The target is UPF0178 protein HMPREF9453_00014, from Bacillota.

Target sequence: MKVLIDGDGCPVIAETERAAALYGLEVLIFCDTSHLISSRTSRVILVDQGRDAADWAIISAAKKGDLVITQDYGLASLVLSRKAYGFHQNGWQYRDENIESLLMERYEAGKARRSARNHLKGPPKRDKRQNELFFQRLCAFLEKVKDK

Starting binder sequence: MSEEEKKKIDKKLAKQLKPIALKVAEFLEKKGDKKFRENVIKETKLAKTARIFVRLLFFVFDRMGDRDYYLDDVEKEFIKIFNEFMKLVQ

This is the structural model for those sequences.
Amino acid sequence: MKVLIDGDGCPVIAETERAAALYGLEVLIFCDTSHLISSRTSRVILVDQGRDAADWAIISAAKKGDLVITQDYGLASLVLSRKAYGFHQNGWQYRDENIESLLMERYEAGKARRSARNHLKGPPKRDKRQNELFFQRLCAFLEKVKDK
Amino acid sequence: MSEEEKKKIDKKLAKQLKPIALKVAEFLEKKGDKKFRENVIKETKLAKTARIFVRLLFFVFDRMGDRDYYLDDVEKEFIKIFNEFMKLVQ
């Protein structure tokens, strides 16, 4: 199992690296050239600035049984089609049973934003306790799916 | 699970996904191309292909974002990504 991080806008890179270290897992961080990320323990994969370059690099690199950390529902859905695991930065697992509902929810929200006269309210500001909760939930997931 | 049970589940899933794919295609088609909608209908008839098709359609739509795009640009990008992704899942 490799752990692949969608590095653009990911607030939990450190927590992911910490959890992966406990389980001896290799971590790859994908980012574009406009969002420079450095890591002492993880391989950083720089992709050209582009509409789908980072996402496609993740999809191409992800293999059966790998884990992808992303907030992007579209990327997560394709990761699941590759038979990899997907995990959201809020500490929950993407599943085949509900991913199409998430995609439709995002589509409707995006449609409303493009047609709305007023800006839709964004999500609440992220709390530091959410990052620790993510770490705990990720460790619980890794414990459940680890190979013996 | 038997192949007959898998096929029955796949048909049920395709019925659930087809309206979603048509809604997304209808949104994109309002920019002009009836042929793209006909292709969406064609591809959603197979349950496994319908699921991948819907996911790829949302993936392309999300990448094209809030920019003004012509529908033929969306179709070109979708066909490119569809062909590349199908190589990865085979």
């Amino acid at each position: 199992m490799k752990v692949l991080i969608d590095g653009d806008g990911c607030p939990v890179i450190a927590e992911t690296e910490r959890a992966a270290a406990l389980y001896g897992l290799e971590v790859l961080i994908f980012c574009d050239t406009s969002h420079l990320i450095s890591s002492r323990t993880s391989r950083v994969i720089l992709v050209d600035q582009g509409r789908d370059a980072a996402d496609w690099a993740i999809i191409s690199a992800a293999k059966k049984g790998d884990l992808v950390i992303t907030q992007d529902y579209g990327l997560a859905s394709l990761v699941l089609s590759r038979k990899a695991y997907g995990f959201h930065q809020n500490g929950w697992q993407y599943r085949d049973e509900n991913i199409e509902s998430l995609l439709m929810e995002r589509y409707e929200a995006g449609k409303a934003r493009r047609s709305a006269r007023n800006h839709l309210k964004g999500p609440p500001k992220r709390d530091k306790r959410q990052n620790e909760l993510f770490f705990q939930r990720l460790c619980a997931f890794l414990e459940k799916v680890k190979d013996k | 699970m038997s192949e007959e049970e898998k096929k029955k589940i796949d048909k049920k899933l395709a019925k659930q996904l087809k309206p979603i794919a048509l809604k997304v295609a209808e949104f994109l088609e309002k920019k002009g191309d009836k042929k793209f909608r006909e292709n969406v209908i064609k591809e959603t008839k197979l349950a496994k292909t319908a699921r991948i098709f819907v996911r790829l359609l949302f993936f392309v739509f999300d990448r094209m974002g809030d920019r003004d795009y012509y529908l033929d640009d969306v179709e070109k990008e979708f066909i490119k990504i569809f062909n590349e992704f199908m190589k990865l899942v085979q």

All structures and binding outcomes described here were predicted by computer, and none was measured.

Trial 1 made the changes F27N and R55N in the starting binder, and predicted affinity fell. R55, on the binder's third helix, had formed salt bridges with the target's D96 and E100 and hydrogen bonds with its S81 and the backbone of S77. F27, on the first helix, had no stable contact. The variant could not be placed reliably. Short, neutral asparagine probably could not replace arginine's reach and charge, though losing F27 may also have disturbed the fold.

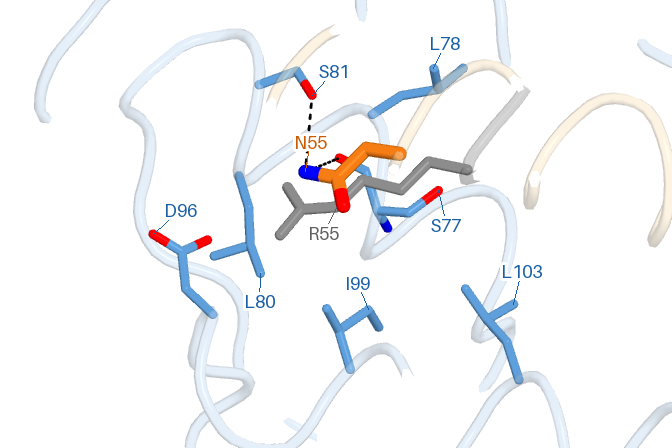
R55N near the target's S77, S81 and D96, with the old side chain in gray, the new one in orange and target residues in blue. Dashes in these pictures mark polar contacts in a single prediction; the text follows the consensus of the predictions, so the two can differ.

Trial 2 tried D66G and Y69L, which left predicted affinity about the same. At the end of the third helix, D66 had only brushed the target's R114, and glycine made a backbone hydrogen bond to it. Loop position 69 had no lasting contact with either side chain. The starting binder remained the best design so far.

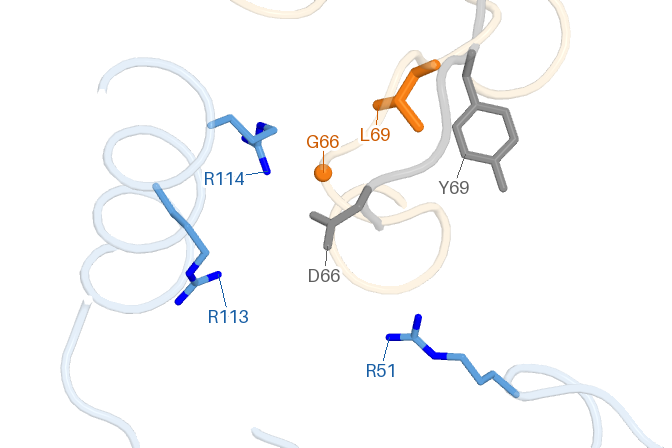
D66G and Y69L with the target's R51, R113 and R114.

Trial 3 paired F27Y with R63K, with no clear change in predicted affinity. Position 27 stayed out of the interface. On the third helix, lysine 63 lay against the target's D52, as arginine had, and added salt bridges to its D55 and D72. Meanwhile the binder's L88 lost contact with the target's W56, which may have offset any benefit.

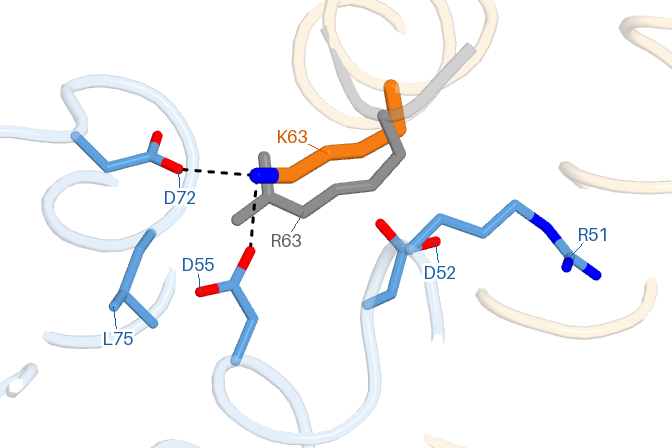
R63K among the target's D52, D55 and D72.

Trial 4 introduced R63Y and M64Q and gave a predicted loss. The binder's R63 had rested on the target's D52, while M64 had no regular partner. No dependable pose emerged for the variant. A bulky, uncharged ring may suit that acidic patch poorly, but its effect could not be separated from that of M64Q.

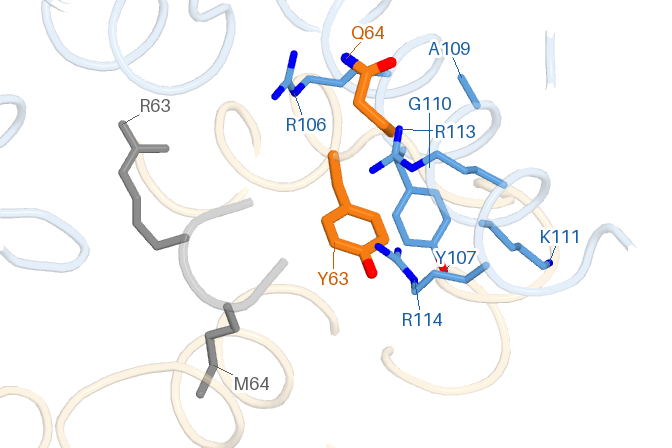
R63Y and M64Q laid onto the earlier pose, with target residues including R106, Y107 and R114.

In trial 5, D62N and E84S left predicted affinity essentially level. The binder's D62 had formed a salt bridge with the target's R106 while sitting near the target's like-charged D72. Asparagine only grazed both, so an attraction and a repulsion may have disappeared together. On the fourth helix, serine 84 kept glutamate's contact with the target's W56.

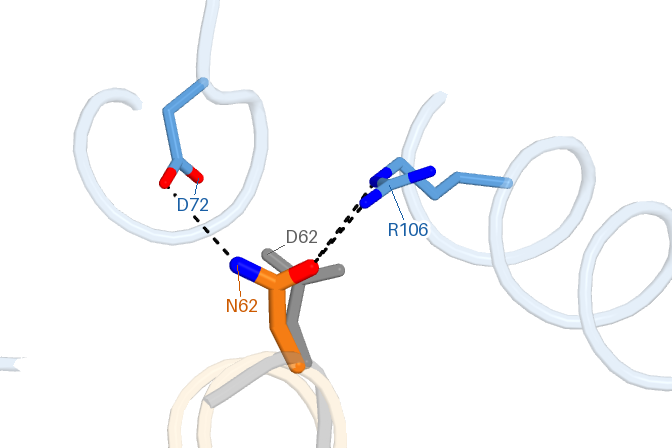
D62N beside the target's D72 and R106.

Trial 6 combined F27Y and D66G, and predicted affinity held steady. Tyrosine 27 again stayed clear of the target, and glycine 66 again made a backbone hydrogen bond to the target's R114. That bond had now appeared twice without an evident benefit, and the starting binder was still the best design so far.

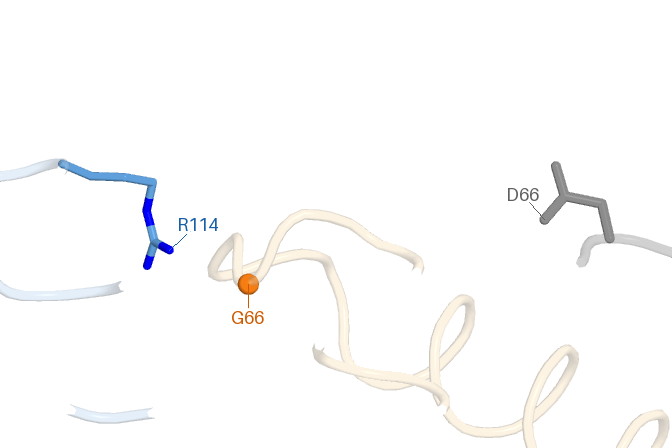
D66G near the target's R114, with the old binder laid onto the new pose.

With F85L and L88Q in trial 7, predicted affinity rose sharply. Both sit on the binder's fourth helix. F85 had packed against the target's W56, I59, L78, S81 and R82, and L88 against its W56, I59, S60 and R82. Neither replacement kept a stable contact. Instead the binder shifted, bringing F36, N39 and E43 of its second helix onto the target's W56. A smaller side chain at 85 and a polar one at 88 may have released the fourth helix from this largely hydrophobic patch, allowing a better overall fit. Both changes were carried forward in the new best design so far.

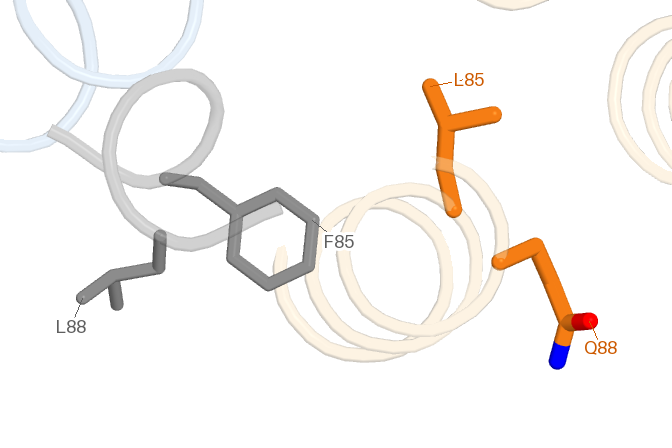
F85L and L88Q, with the old binder laid onto the new pose and no target residue close enough to be drawn.

Trial 8 added R51K and F58D to that design, and predicted affinity dropped. On the third helix, R51 had hydrogen-bonded to the backbone of the target's D96 and formed salt bridges with D96 and E100. Lysine kept only the E100 bridge. The binder's F58 had covered the target's L103, M104 and Y107. Aspartate lost M104 but gained a salt bridge to R106 and a hydrogen bond to Y107. The pose moved, and the binder's F78 and F82 reached Y107. The new contacts apparently did not repay the loss of arginine's bonds, the aromatic ring, or both.

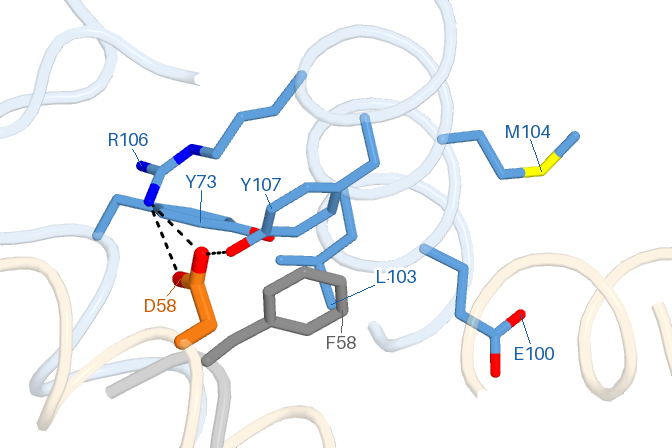
F58D beside the target's L103, M104, R106 and Y107.

Trial 9 brought R63K together with N83Y for a predicted gain. In the pose adopted in trial 7, the binder's R63 already formed salt bridges with the target's D52, D55 and D72. Lysine kept them, while a backbone hydrogen bond to the target's R51 was lost. On the fourth helix, tyrosine 83 lightly touched the target's M104, where asparagine had no stable contact. Elsewhere, the binder's R51 settled against the target's E100, and the binder's Y70 and D72 engaged the target's R114. These adjustments may explain the gain, but neither change could be credited alone. Both were kept in the best design so far.

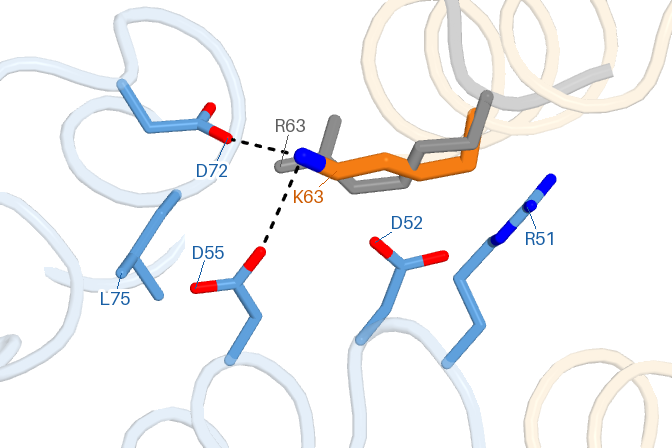
R63K with the target's R51, D52, D55 and D72.

Trial 10 tested E43L and E75R, and predicted affinity fell steeply. The binder's E43 had lain against the target's W56 and I59 and formed a salt bridge with R82. Leucine kept only W56. On the fourth helix, E75 had hydrogen-bonded to the target's Y107, which arginine merely skimmed. The binder's K42 also lost its hydrogen bond to the target's S60, and its L56 and F59 lost some packing. One or both glutamates probably helped seat the binder.

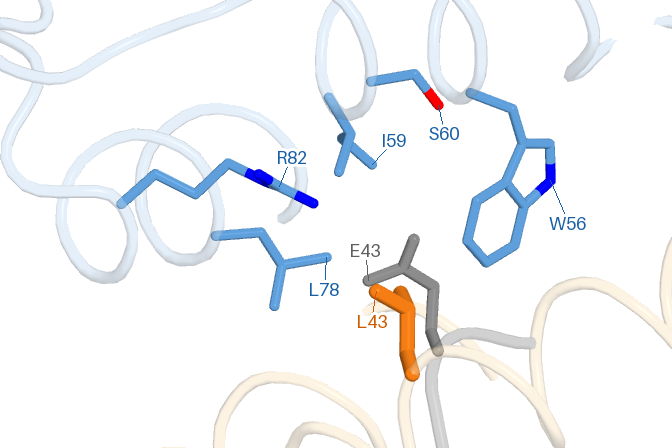
E43L near the target's W56, I59 and R82.

Trial 11, with Y70S and F82P, produced a large predicted loss. The binder's loop residue Y70 had leaned on the target's R114, and its F82 on the target's E100 and M104. The variant had no trustworthy pose. Both changes removed aromatic surface, and proline, lacking a backbone NH to donate a hydrogen bond, may also have disrupted the fourth helix.

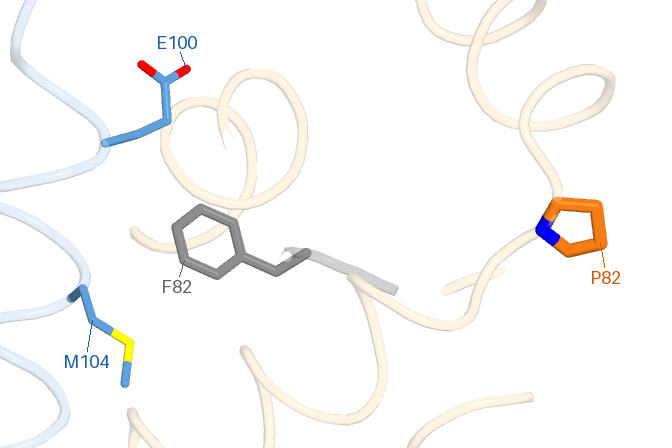
F82P laid onto the earlier pose, next to the target's E100 and M104.

R55Q and F59W, in trial 12, lowered predicted affinity greatly. Glutamine 55 touched the target's S77 and L103 but lost arginine's salt bridges and hydrogen bonds. One helical turn along, the binder's F59 had nestled among the target's D55, W56, I59, G74, L75 and L78. Tryptophan kept most of these and hydrogen-bonded to the target's D72, but lost I59. The missing polar network at 55 was a plausible cause, although the larger ring may have contributed.

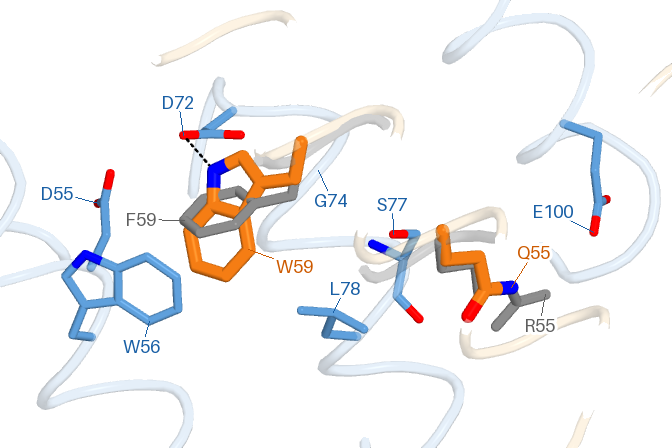
F59W and R55Q with target residues including W56, D72, S77, L78 and E100.

Trial 13 made the loop changes D68L and Y70D, and predicted affinity declined. Leucine 68 gave up aspartate's salt bridge to the target's R117 and only brushed R114. Aspartate 70 lost tyrosine's packing on R114 and formed no stable salt bridge in its place. The binder's Y69 took up contact with R114, but its D66 and R67 lost hydrogen bonds to the target's R51. Offering an opposite charge near an arginine evidently did not guarantee a pairing.

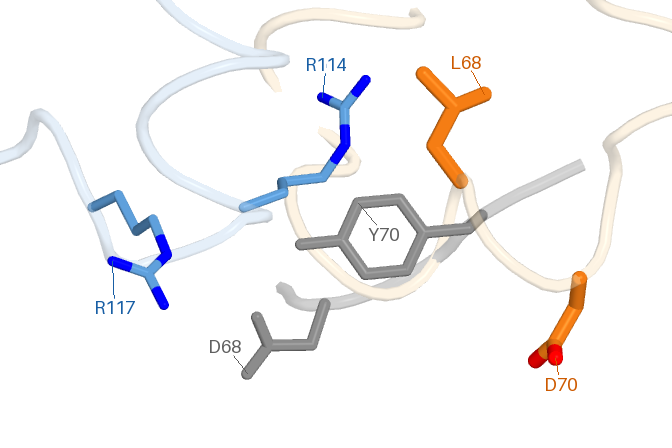
Y70D and D68L near the target's R114 and R117.

In trial 14, R51H and F59W led to a steep fall in predicted affinity. Histidine 51, shorter than arginine and mostly neutral, scarcely reached the target's E100 and lost the hydrogen bond to the backbone of D96. Tryptophan 59 touched the same target residues as phenylalanine had. As in trial 12, however, the binder's I79 came away from the target's M104, hinting that the larger ring displaced the binder slightly. Either change could have driven the loss.

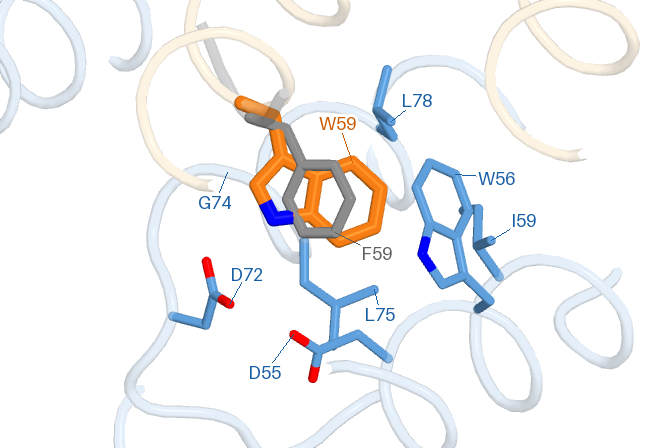
F59W among the target's D55, W56, I59, G74, L75 and L78.

Trial 15 joined R55Q to D62E, and the predicted loss was large. Glutamine 55 again lacked arginine's polar bonds and only grazed the target's S77 and L78. Glutamate 62 retained aspartate's charge but lost contact with the target's R106. The pose shifted, and the binder's K63 lost its salt bridge to the target's D52. Since position 62 had tolerated asparagine in the starting design, R55Q was the likelier cause, though it was never tested alone.

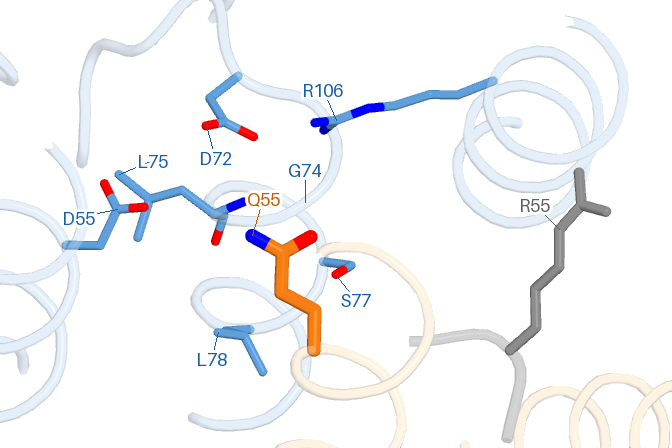
R55Q near the target's S77 and L78, with the old binder laid onto the new pose.

Predicted affinity dropped sharply with L56Y and F82E in trial 16. On the third helix, L56 had packed against the target's L78, whereas tyrosine met the target's W56 instead. Glutamate 82 kept only a faint contact with the target's M104, where phenylalanine had covered both M104 and E100. Lost hydrophobic packing at either site was a likely cause, and an acid near E100 may have added repulsion.

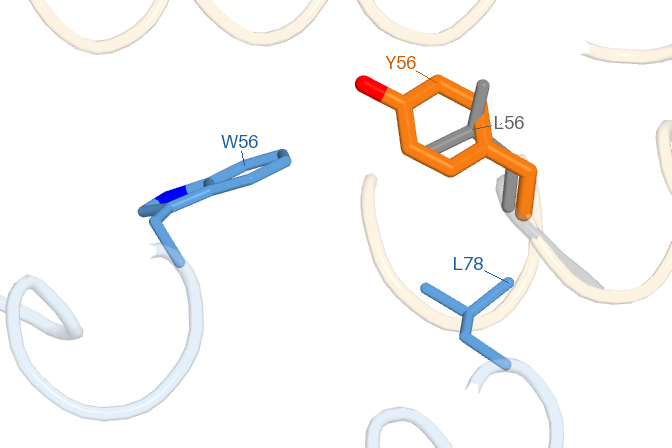
L56Y beside the target's W56 and L78.

Trial 17 changed the third helix with L56Q and F61A, giving a large predicted loss. The binder's F61 had only a marginal contact with the target's Y107, while L56 had supplied a nonpolar partner for the target's L78. The variant's placement was too uncertain to read new contacts. Polar glutamine probably suited L78 poorly, and removing the ring at 61 may have weakened the binder's own packing.

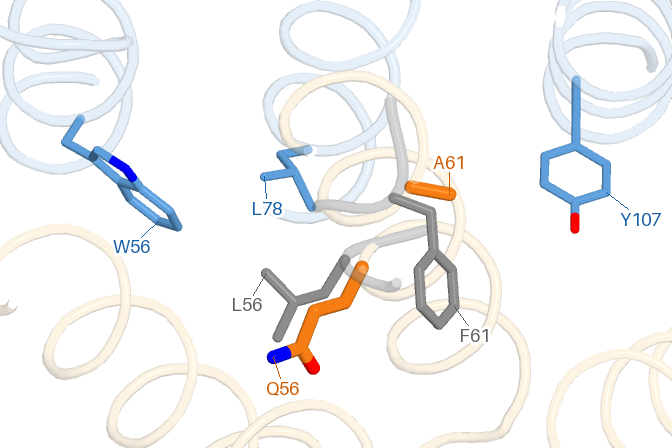
L56Q and F61A with the target's W56, L78 and Y107.

Trial 18 substituted F58M and D62P, and predicted affinity fell a long way. No reliable pose was found. Flexible methionine replaced the binder's flat ring on the target's L103, M104 and Y107, and proline removed the charge that paired with its R106. Proline may also have distorted the third helix, which carried much of the interface, so the trial said little about methionine itself.

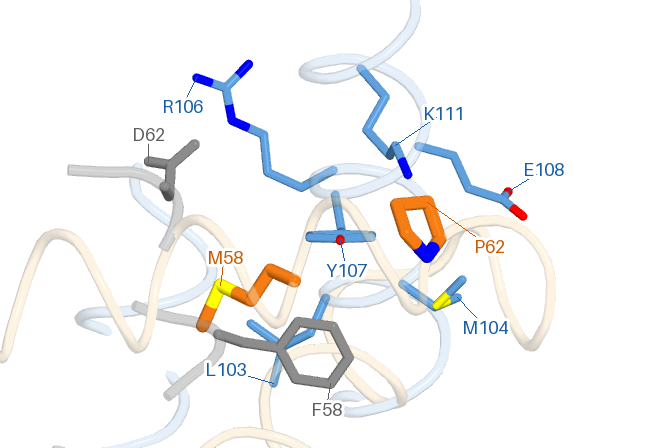
F58M and D62P laid onto the earlier pose, near the target's L103, M104, R106 and Y107.

Trial 19 applied F59L and D72S to the binder, for a heavy predicted loss. Leucine 59 touched only the target's G74, giving up phenylalanine's broad packing. On the fourth helix, serine 72 lost aspartate's salt bridge to the target's R114. The pose shifted, and the binder's K35, K42 and L56 parted from the target's D48, S60 and L78, respectively. Leucine was probably too small for the site, though the lost salt bridge may also have mattered.

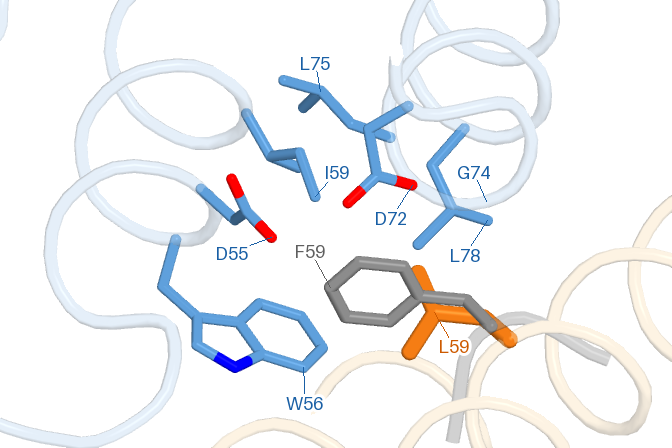
F59L among the target's W56, I59, G74, L75 and L78.

The best design overall came from trial 9 and carried R63K, N83Y, F85L and L88Q. Its predicted affinity was far above that of the starting binder, and its interface was modelled with confidence.

Final binder sequence: MSEEEKKKIDKKLAKQLKPIALKVAEFLEKKGDKKFRENVIKETKLAKTARIFVRLLFFVFDKMGDRDYYLDDVEKEFIKIFYELMKQVQ

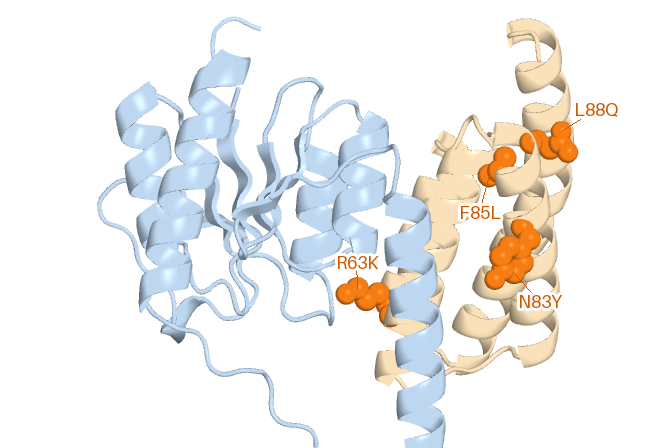
The final complex, with the target in pale blue, the binder in pale orange and the side chains that differ from the start as orange spheres.

Because changes came in pairs, the preferences at single positions are inferences. The predictions favor a binder whose third helix presents hydrophobic side chains: phenylalanine at 59 for the site around the target's W56, I59, G74, L75 and L78, leucine at 56 against its L78, and phenylalanine at 58 over its L103, M104 and Y107. Long, positive side chains flank these, with arginines at 51 and 55 for the target's D96 and E100, and lysine, or possibly arginine, at 63 for its D52, D55 and D72.

Around this center, the favored pose puts the binder's F36, N39 and E43 on the target's W56, with E43 also pairing with R82. It keeps acids at binder positions 68 and 72 for the target's R117 and R114, glutamate at 75 for its Y107, and aromatic rings at 70 and 82 for its R114 and M104. The predictions argue against shortening or neutralizing the arginines at 51 and 55, resizing the ring at 59, putting polar groups at 56, 58 or 82, and placing proline in the contacting helices. They also favor leucine and glutamine at 85 and 88 over the original hydrophobic pair, even though that pair made extensive contact with the target.